Client: My target is a NIPSNAP domain-containing protein from Pseudomonadota: MTRLVEIRTYRLKPGVAEAFHHAVHTVAVPMLKSRNMDVVAYGHSDHEEATYYLIRSYASRAALEAEQDAFYGSSEWKNGPRAELVDRIETYMNTLIWLSEDAIISMRELNKA

The starting minibinder is: SDLWDLFEIEITAEPDEDGEPGFKLRFRNPDGLSPDALKTKKDRKRYKEAQRQAEIALDIIQRILKAAGLGPDSDLRPKVKLVKSLEYLF

Here is the predicted structure of the unmutated complex.
């Protein structure tokens, strides 16, 4: 069985990577998970510039759109971490890839260390 | 619009650093901003920045796909799709 995997990559503004990660780890990811969204892995990336990744999975493109519209339209997101997170992002890119469940299980291992 | 929206992912079979069969993901600009079309210093700077960000994103994605056990032979084509910027920044 395959799932649609969204890989978000970010370049962050100078000096904010620790604060960004703290807000992602302690606020945004728990909020995403509370909405039953599948957060596969996230964290700093190993580049000279402050870069970051966030990986989520969905059953389909329609599920992705419905889940994202519900989450980003929610008062919890808008009145919570949105400004703190978005204000720290310089640029971002989204990539969508259909992957097997076994590949996704392997991706979850990125965050076990 | 955002220069990110102009880049596509290209996948090619290439040996990895150990000489084993592997793949390389590249961004390319099929509709786009050739150097010849970039008339101003501002536009050339934006192109270079977009290209640098695409290369960083590609390296991150490639490390993730390798960790997931993906190779050149199989499920990456046609299953790998670039999707342009979605409306939500995070």
């Amino acid at each position: 069985m395959t799932r649609l995997v969204e890989i978000r990559t970010y370049r962050l503004k100078p000096g904010v990577a620790e604060a960004f990660h703290h807000a992602v780890h302690t606020v945004a990811v728990p909020m995403l998970k509370s909405r039953n969204m599948d957060v596969v892995a996230y964290g700093h990336s190993d580049h000279e510039e402050a870069t970051y990744y966030l990986i989520r999975s969905y059953a389909s493109r329609a599920a992705l759109e419905a889940e994202q519209d519900a989450f980003y339209g929610s008062s919890e997101w808008k009145n919570g971490p949105r400004a703190e997170l978005v204000d720290r992002i310089e640029t971002y890119m989204n990539t969508l890839i259909w992957l097997s469940e076994d590949a996704i299980i392997s991706m979850r291992e990125l965050n076990k260390a | 619009s955002d220069l990110w929206d102009l880049f596509e992912i290209e996948i090619t079979a290439e040996p990895d650093e150990d000489g084993e069969p592997g793949f390389k993901l590249r961004f390319r600009n099929p509709d786009g901003l050739s150097p010849d079309a970039l008339k101003t210093k501002k536009d050339r700077k934006r192109y270079k920045e977009a290209q640098r960000q695409a290369e960083i994103a590609l390296d991150i994605i490639q490390r993730i796909l390798k960790a997931a056990g993906l190779g050149p032979d199989s499920d990456l084509r046609p299953k790998v799709k670039l999707v342009k910027s979605l409306e939500y920044l995070f």

Consultant: Every structure and binding outcome here is predicted, not measured.

Client: What does A68->G/V80->I/L86->F do to the binder?

Consultant: It is predicted to be neutral and is not kept. In the loop, F86 reaches target L64, N94 and L96, but helix residue G68 largely gives up alanine's packing against target S106 and M107, so the effects may cancel. Strand residue I80 meets target I97 as valine does.

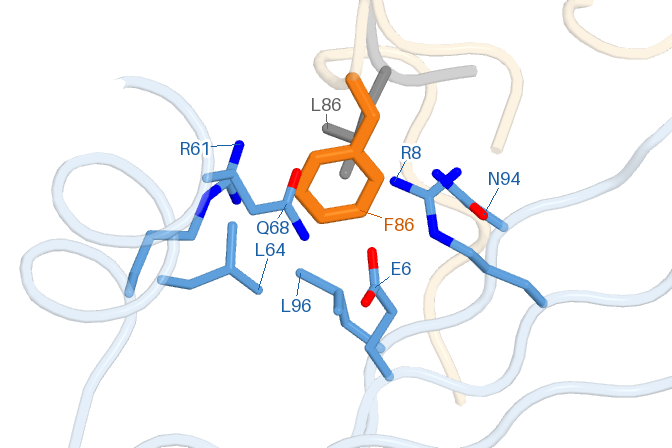
L86->F near target L64, N94 and L96, with old side chains gray, new ones orange and target residues blue. Each close-up shows one of several predicted models, with close polar atoms joined by dashes; the text goes by what most predictions agree on, which may be fewer bonds.

Client: And L76->F, in a loop?

Consultant: Predicted binding is essentially unchanged, so the starting design stands. The ring reaches target L99, where leucine has no steady contact, but binder Q53 loses its hydrogen bond to target R11.

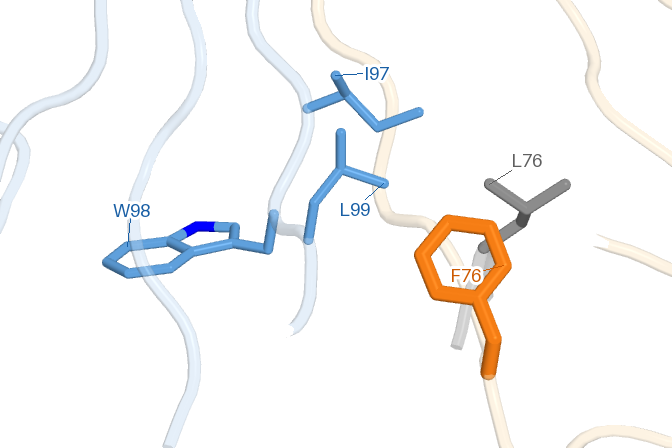
L76->F near target I97, W98 and L99, with the old binder overlaid on the new pose.

Client: How about I9->V/A67->V/K81->V?

Consultant: The variant is level by the score and is set aside. Helix residue V67 packs better against target L110, while loop residue V81 lacks lysine's backbone hydrogen bond to target L96. Strand residue V9 loses only a glancing contact with target T95.

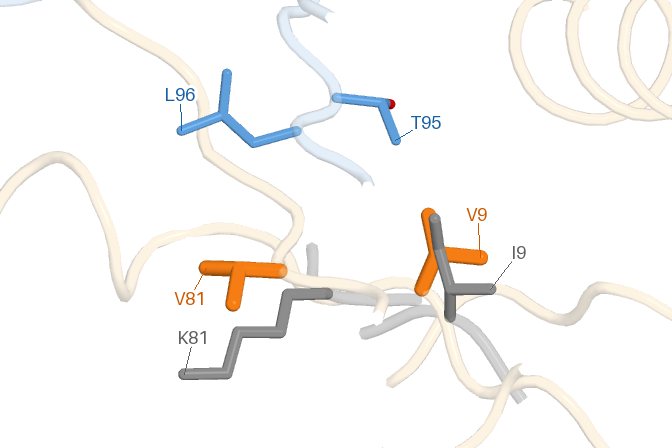
K81->V and I9->V with target T95 and L96.

Client: What about K79->Y, in the third strand?

Consultant: This substitution is predicted to be neutral and is not adopted. Neither side chain engages the target steadily.

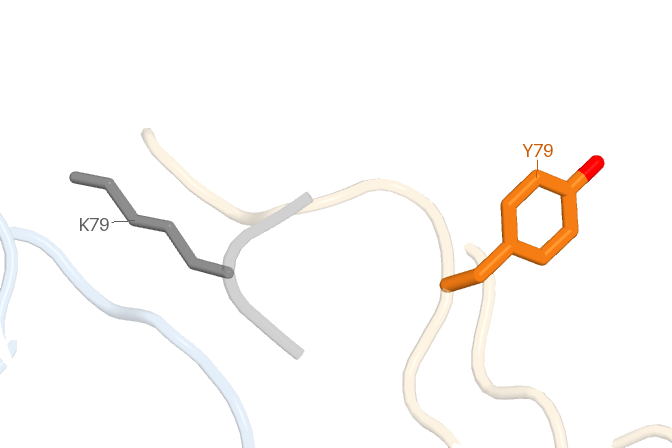
K79->Y, with the old binder overlaid on the new pose and no target residue close enough to draw.

Client: And K79->E/L82->M/L89->I?

Consultant: It is predicted to bind more tightly and becomes the best design so far. In the binder's tail, I89 keeps leucine's contacts with target V86 and Y92 and adds target I89, perhaps because its branched shape fits that hydrophobic patch. E79 only grazes target I97 and W98, and M82 target L96. No single substitution can take the credit.

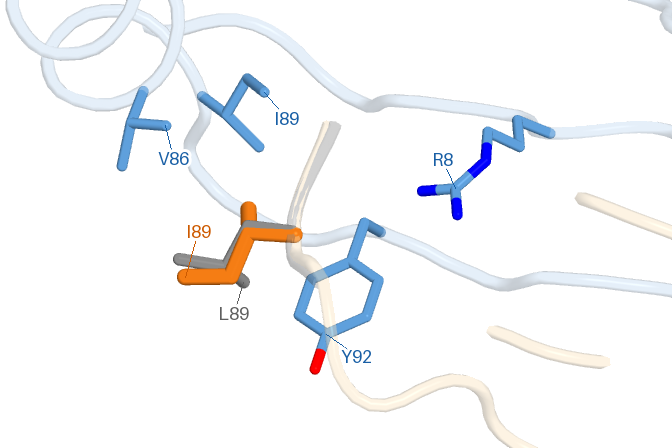
L89->I with target R8, V86, I89 and Y92.

Client: What follows from I56->L/A57->G/M82->P?

Consultant: This variant is superior by the score, and all three substitutions carry forward. On the helix, L56 packs against target R11 and T51, whereas isoleucine only brushes target H47 and E49. G57 sheds most of alanine's contact with target T9 and M93, and P82 stays peripheral. Binder R77 and E79 gain backbone hydrogen bonds to target W98 and L96, so better strand pairing may contribute.

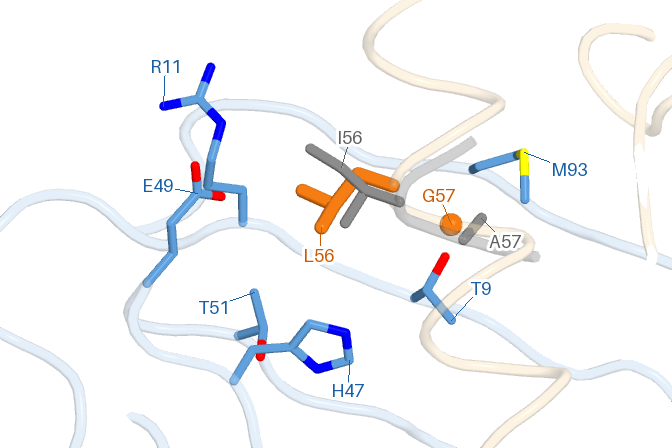
I56->L and A57->G with target T9, R11, T51 and M93.

Client: Then G57->N by itself?

Consultant: That is predicted to be deleterious, so glycine stays. Asparagine hydrogen-bonds to target T9 and packs against it and M93, but binder L58 loses target M93, and binder V83 its backbone bond to target N94. The extra bulk probably disturbs the surrounding fit.

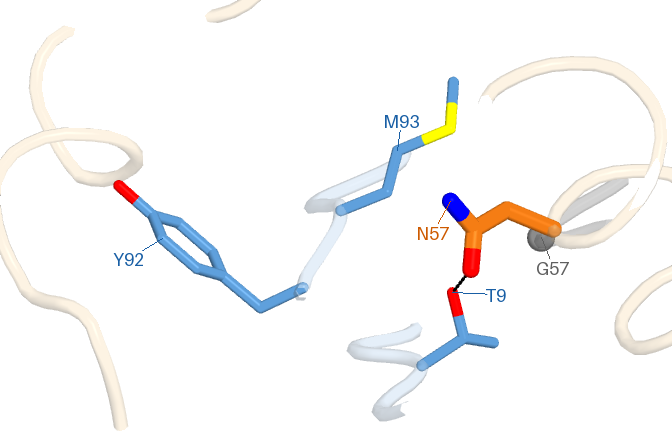
G57->N with target T9, Y92 and M93.

Client: How does I64->E/L65->Y/R77->W fare?

Consultant: It is far inferior by the score and is dropped. No reliable pose emerges, so the new contacts are unknown. Beforehand, helix residues I64 and L65 rest on target Y53 and M107, and loop residue R77 pairs with target W98. Burying glutamate's charge on a hydrophobic surface is a plausible cause, though untested alone.

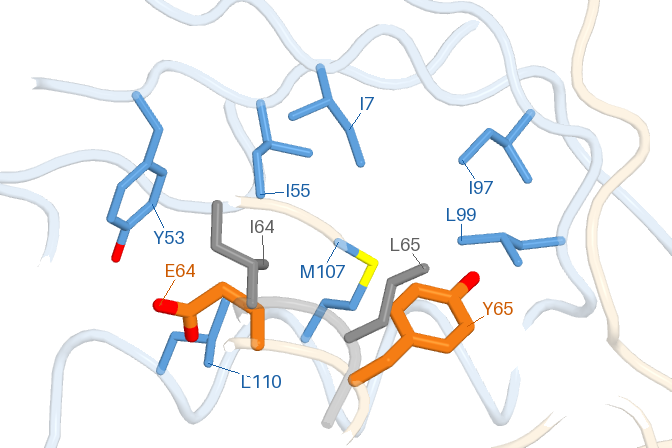
I64->E and L65->Y near target I7, Y53, I55 and M107, with the variant overlaid on the earlier pose.

Client: And E79->D/L86->M/F90->Y?

Consultant: The variant is predicted to bind more weakly and is discarded. The shorter D79 loses glutamate's salt bridge to target R61 and its hydrogen bonds to target L96 and W98. Terminal Y90 keeps phenylalanine's contacts, though its hydroxyl may suit that largely nonpolar pocket poorly. M86 remains marginal.

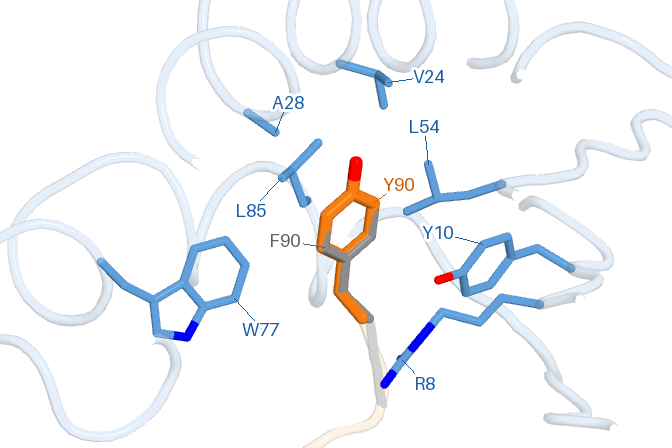
F90->Y with target Y10, V24, A28, L54, W77 and L85.

Client: What about F90->I?

Consultant: It is predicted to be neutral, and phenylalanine stays. Isoleucine no longer reaches target V24, A28 or L54, but still packs against target Y10, F20, W77, L85 and I89. Its backbone keeps hydrogen bonds to target R8 and Y72 and adds R56, which may compensate.

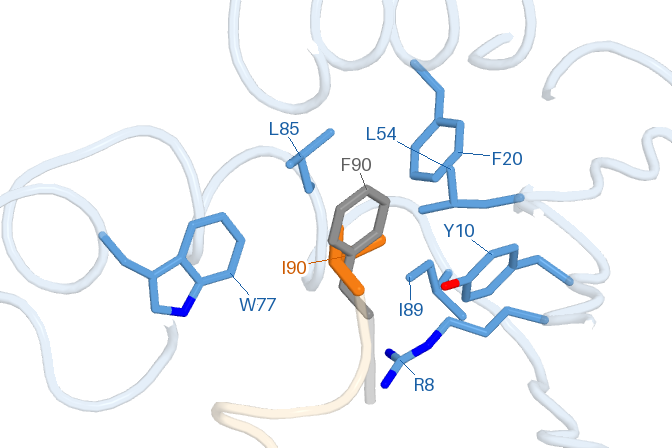
F90->I with target R8, Y10, F20, W77, L85 and I89.

Client: And L56->Q/D75->N/I89->H?

Consultant: Weaker binding is predicted, so none is kept. Q56 trades packing on target R11 and T51 for a hydrogen bond to target E49, and H89 loses target I89. Loop residue 75 hardly engages either way. Replacing nonpolar packing with polar groups is the likely cost.

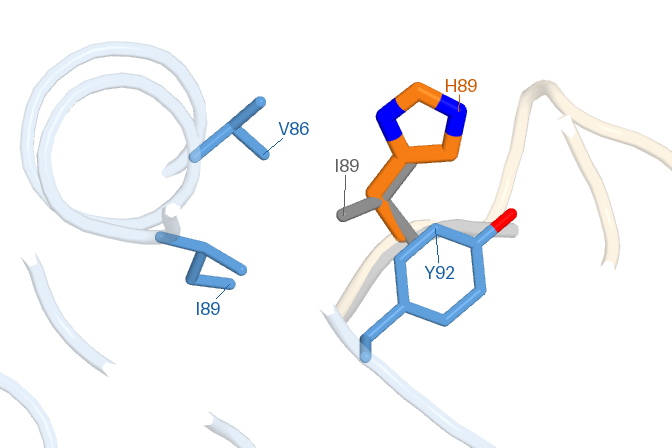
I89->H with target V86, I89 and Y92.

Client: What happens with P30->K/L76->F/R77->D, all in loops?

Consultant: The variant ties by the score and is not taken up. F76 keeps target I97 but loses L99, D77 loses arginine's backbone bond and packing with target W98, and position 30 stays out of contact. The contacts do not explain why these losses are tolerated.

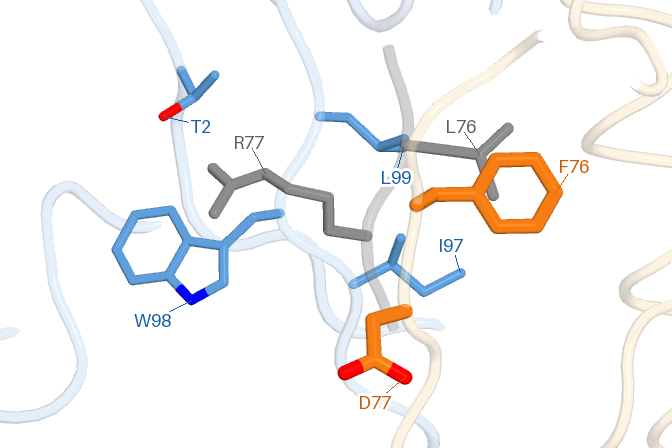
L76->F and R77->D with target T2, I97, W98 and L99.

Client: And P78->A, in the third strand?

Consultant: It is predicted to be beneficial, giving a new best design so far. Alanine packs against target I97, which proline only skims, perhaps because the freer backbone settles closer. Binder D2 and W4 also gain hydrogen bonds to target Y92, although R77 loses its backbone bond to target W98.

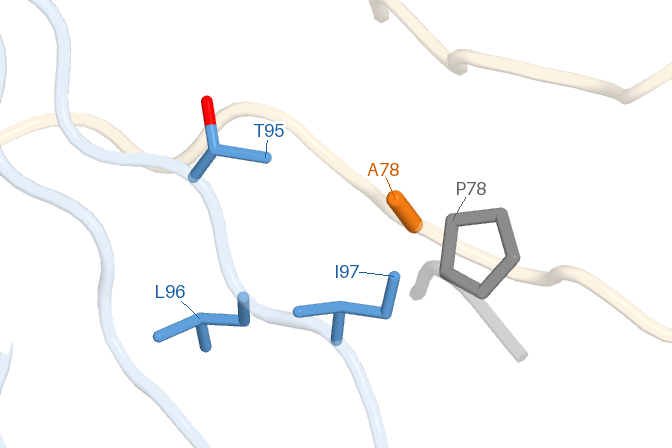
P78->A with target T95, L96 and I97.

Client: What about G57->K/A78->D/E79->F?

Consultant: This variant is predicted to bind much more weakly and is rejected. K57 makes new contacts with target T9, Y10 and T91 through M93, but brings positive charge near target R11. D78 loses target I97, and F79 loses the salt bridge to target R61 and the backbone bond to L96. Crowding, repulsion and lost pairing could all contribute.

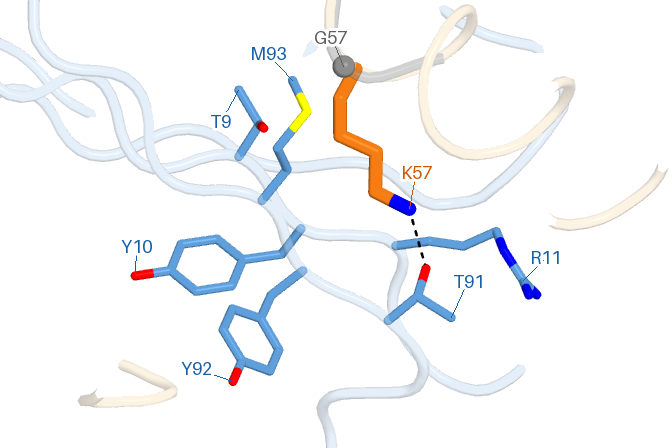
G57->K with target T9, Y10, R11, T91, Y92 and M93.

Client: And D59->K/L76->F/K81->V?

Consultant: It is superior by the score and becomes the best design so far. V81 keeps the backbone bond to target N94 and now packs against N94 as well as L96, consistent with valine's preference for extended backbones. F76 holds target I97 as leucine does, while helix residue K59 gives up aspartate's hydrogen bond to target H47. Binder I64 gains target I7 and L110, so a better-seated helix may help. Both L76->F and K81->V appear in earlier neutral variants, so context may matter.

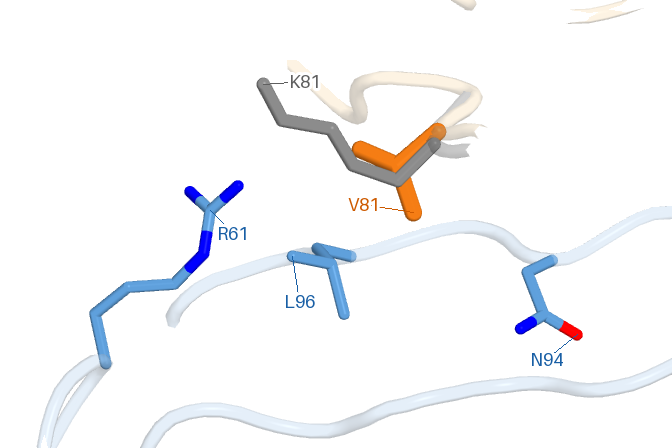
K81->V with target R61, N94 and L96.

Client: How about D2->L/I64->V/F90->M?

Consultant: It is predicted to be strongly deleterious and is dropped. Near the N-terminus, L2 loses aspartate's hold on target Y92. The smaller V64 gains target M107 but loses I7 and Y53. M90 loses target A28 and L54, plus backbone bonds to target R8 and Y10. Several anchors change together, so blame cannot be assigned.

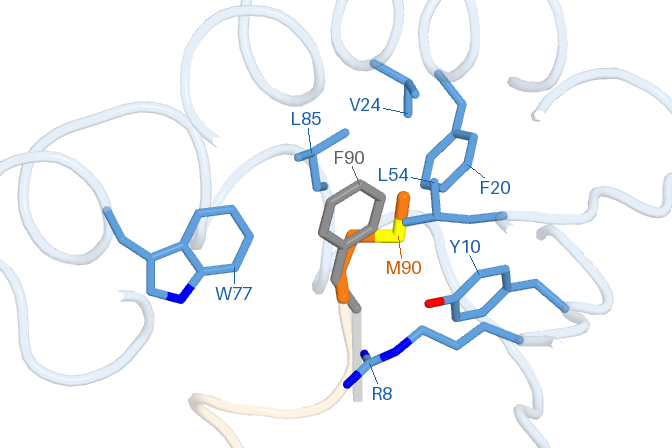
F90->M with target R8, Y10, F20, V24, L54, W77 and L85.

Client: And S1->P/K41->E/V80->A?

Consultant: Much weaker binding is predicted, and the variant is discarded. Terminal position 1 and helix position 41 have no steady target contact before or after. A80 loses valine's packing on target M93, while binder W4 also loses M93 and binder I64 loses target I7 and L110. Valine may support this whole hydrophobic cluster, though the other substitutions could affect the fold.

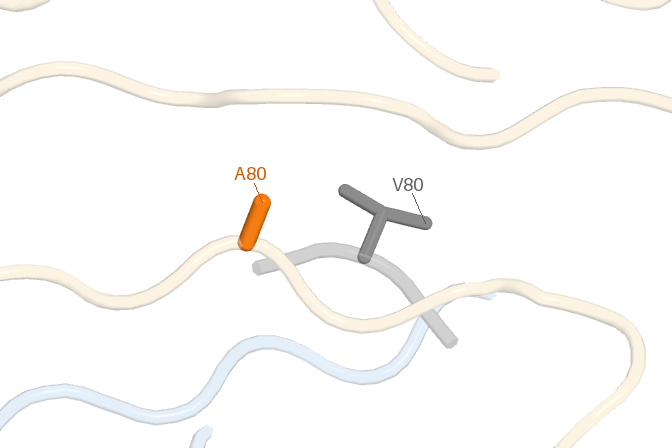
V80->A, with the old binder overlaid on the new pose and no target residue close enough to draw.

Client: What does L86->E do?

Consultant: It is predicted to be neutral, so leucine stays. Both side chains merely brush target V86, suggesting that this loop position is exposed enough to accept a charge.

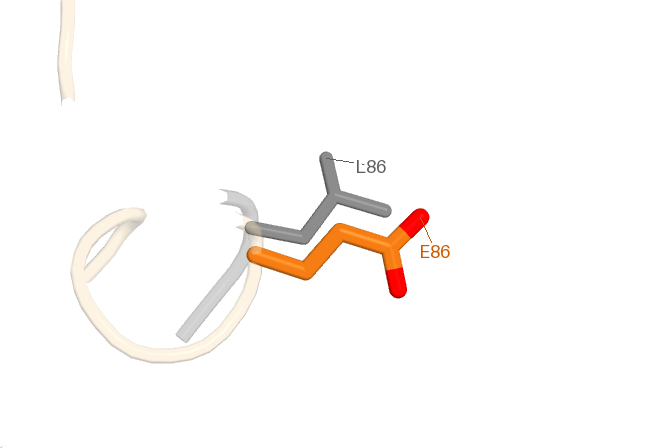
L86->E, with no target residue close enough to draw.

Client: Which design is best overall?

Consultant: The one completed by D59->K/L76->F/K81->V, which is far superior to the start by the score and has a confidently predicted interface: SDLWDLFEIEITAEPDEDGEPGFKLRFRNPDGLSPDALKTKKDRKRYKEAQRQAELGLKIIQRILKAAGLGPDSDFRAEVVPVKSLEYIF

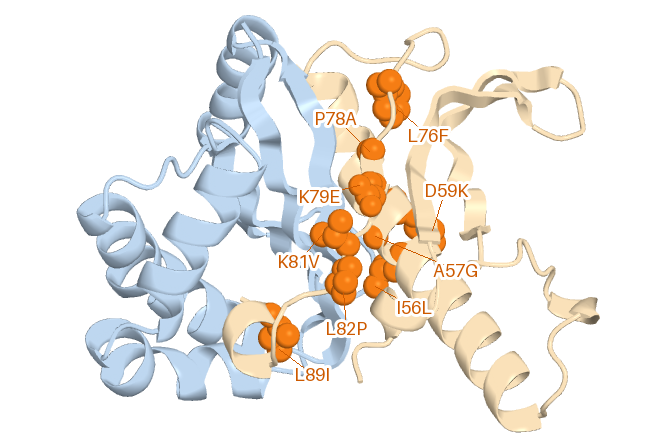
The final complex, with the target pale blue, the binder pale orange and side chains that differ from the start as orange spheres.

Client: What does this target want from a binder?

Consultant: The predictions favor three anchors. The first is a nonpolar helix face: L56 on target R11 and T51, I60 and I61 around target T9, and I64 on target I7, Y53, I55 and L110. Position 57 does best kept small.

The second is an extended segment whose backbone pairs with target N94 and L96 through V81 and E79. Nonpolar F76, A78 and V80 cover target I97 and M93, while D2 and W4 hold target Y92 nearby.

The third is a hydrophobic tail with its backbone bonded to target R8, Y10 and Y72. Y88 lies against target Q68 and Y72, I89 against target V86, I89 and Y92, and F90 fills the pocket around target F20, W77 and L85, where isoleucine is also tolerated.

The predictions argue against bulk at 57 and proline at 78. Less certainly, since these come from combined substitutions, they disfavor polar residues at 56, 64, 78 and 89, shrinking 64 or 80, replacing E79, and tyrosine or methionine at 90. Extra contacts alone do not ensure tighter predicted binding.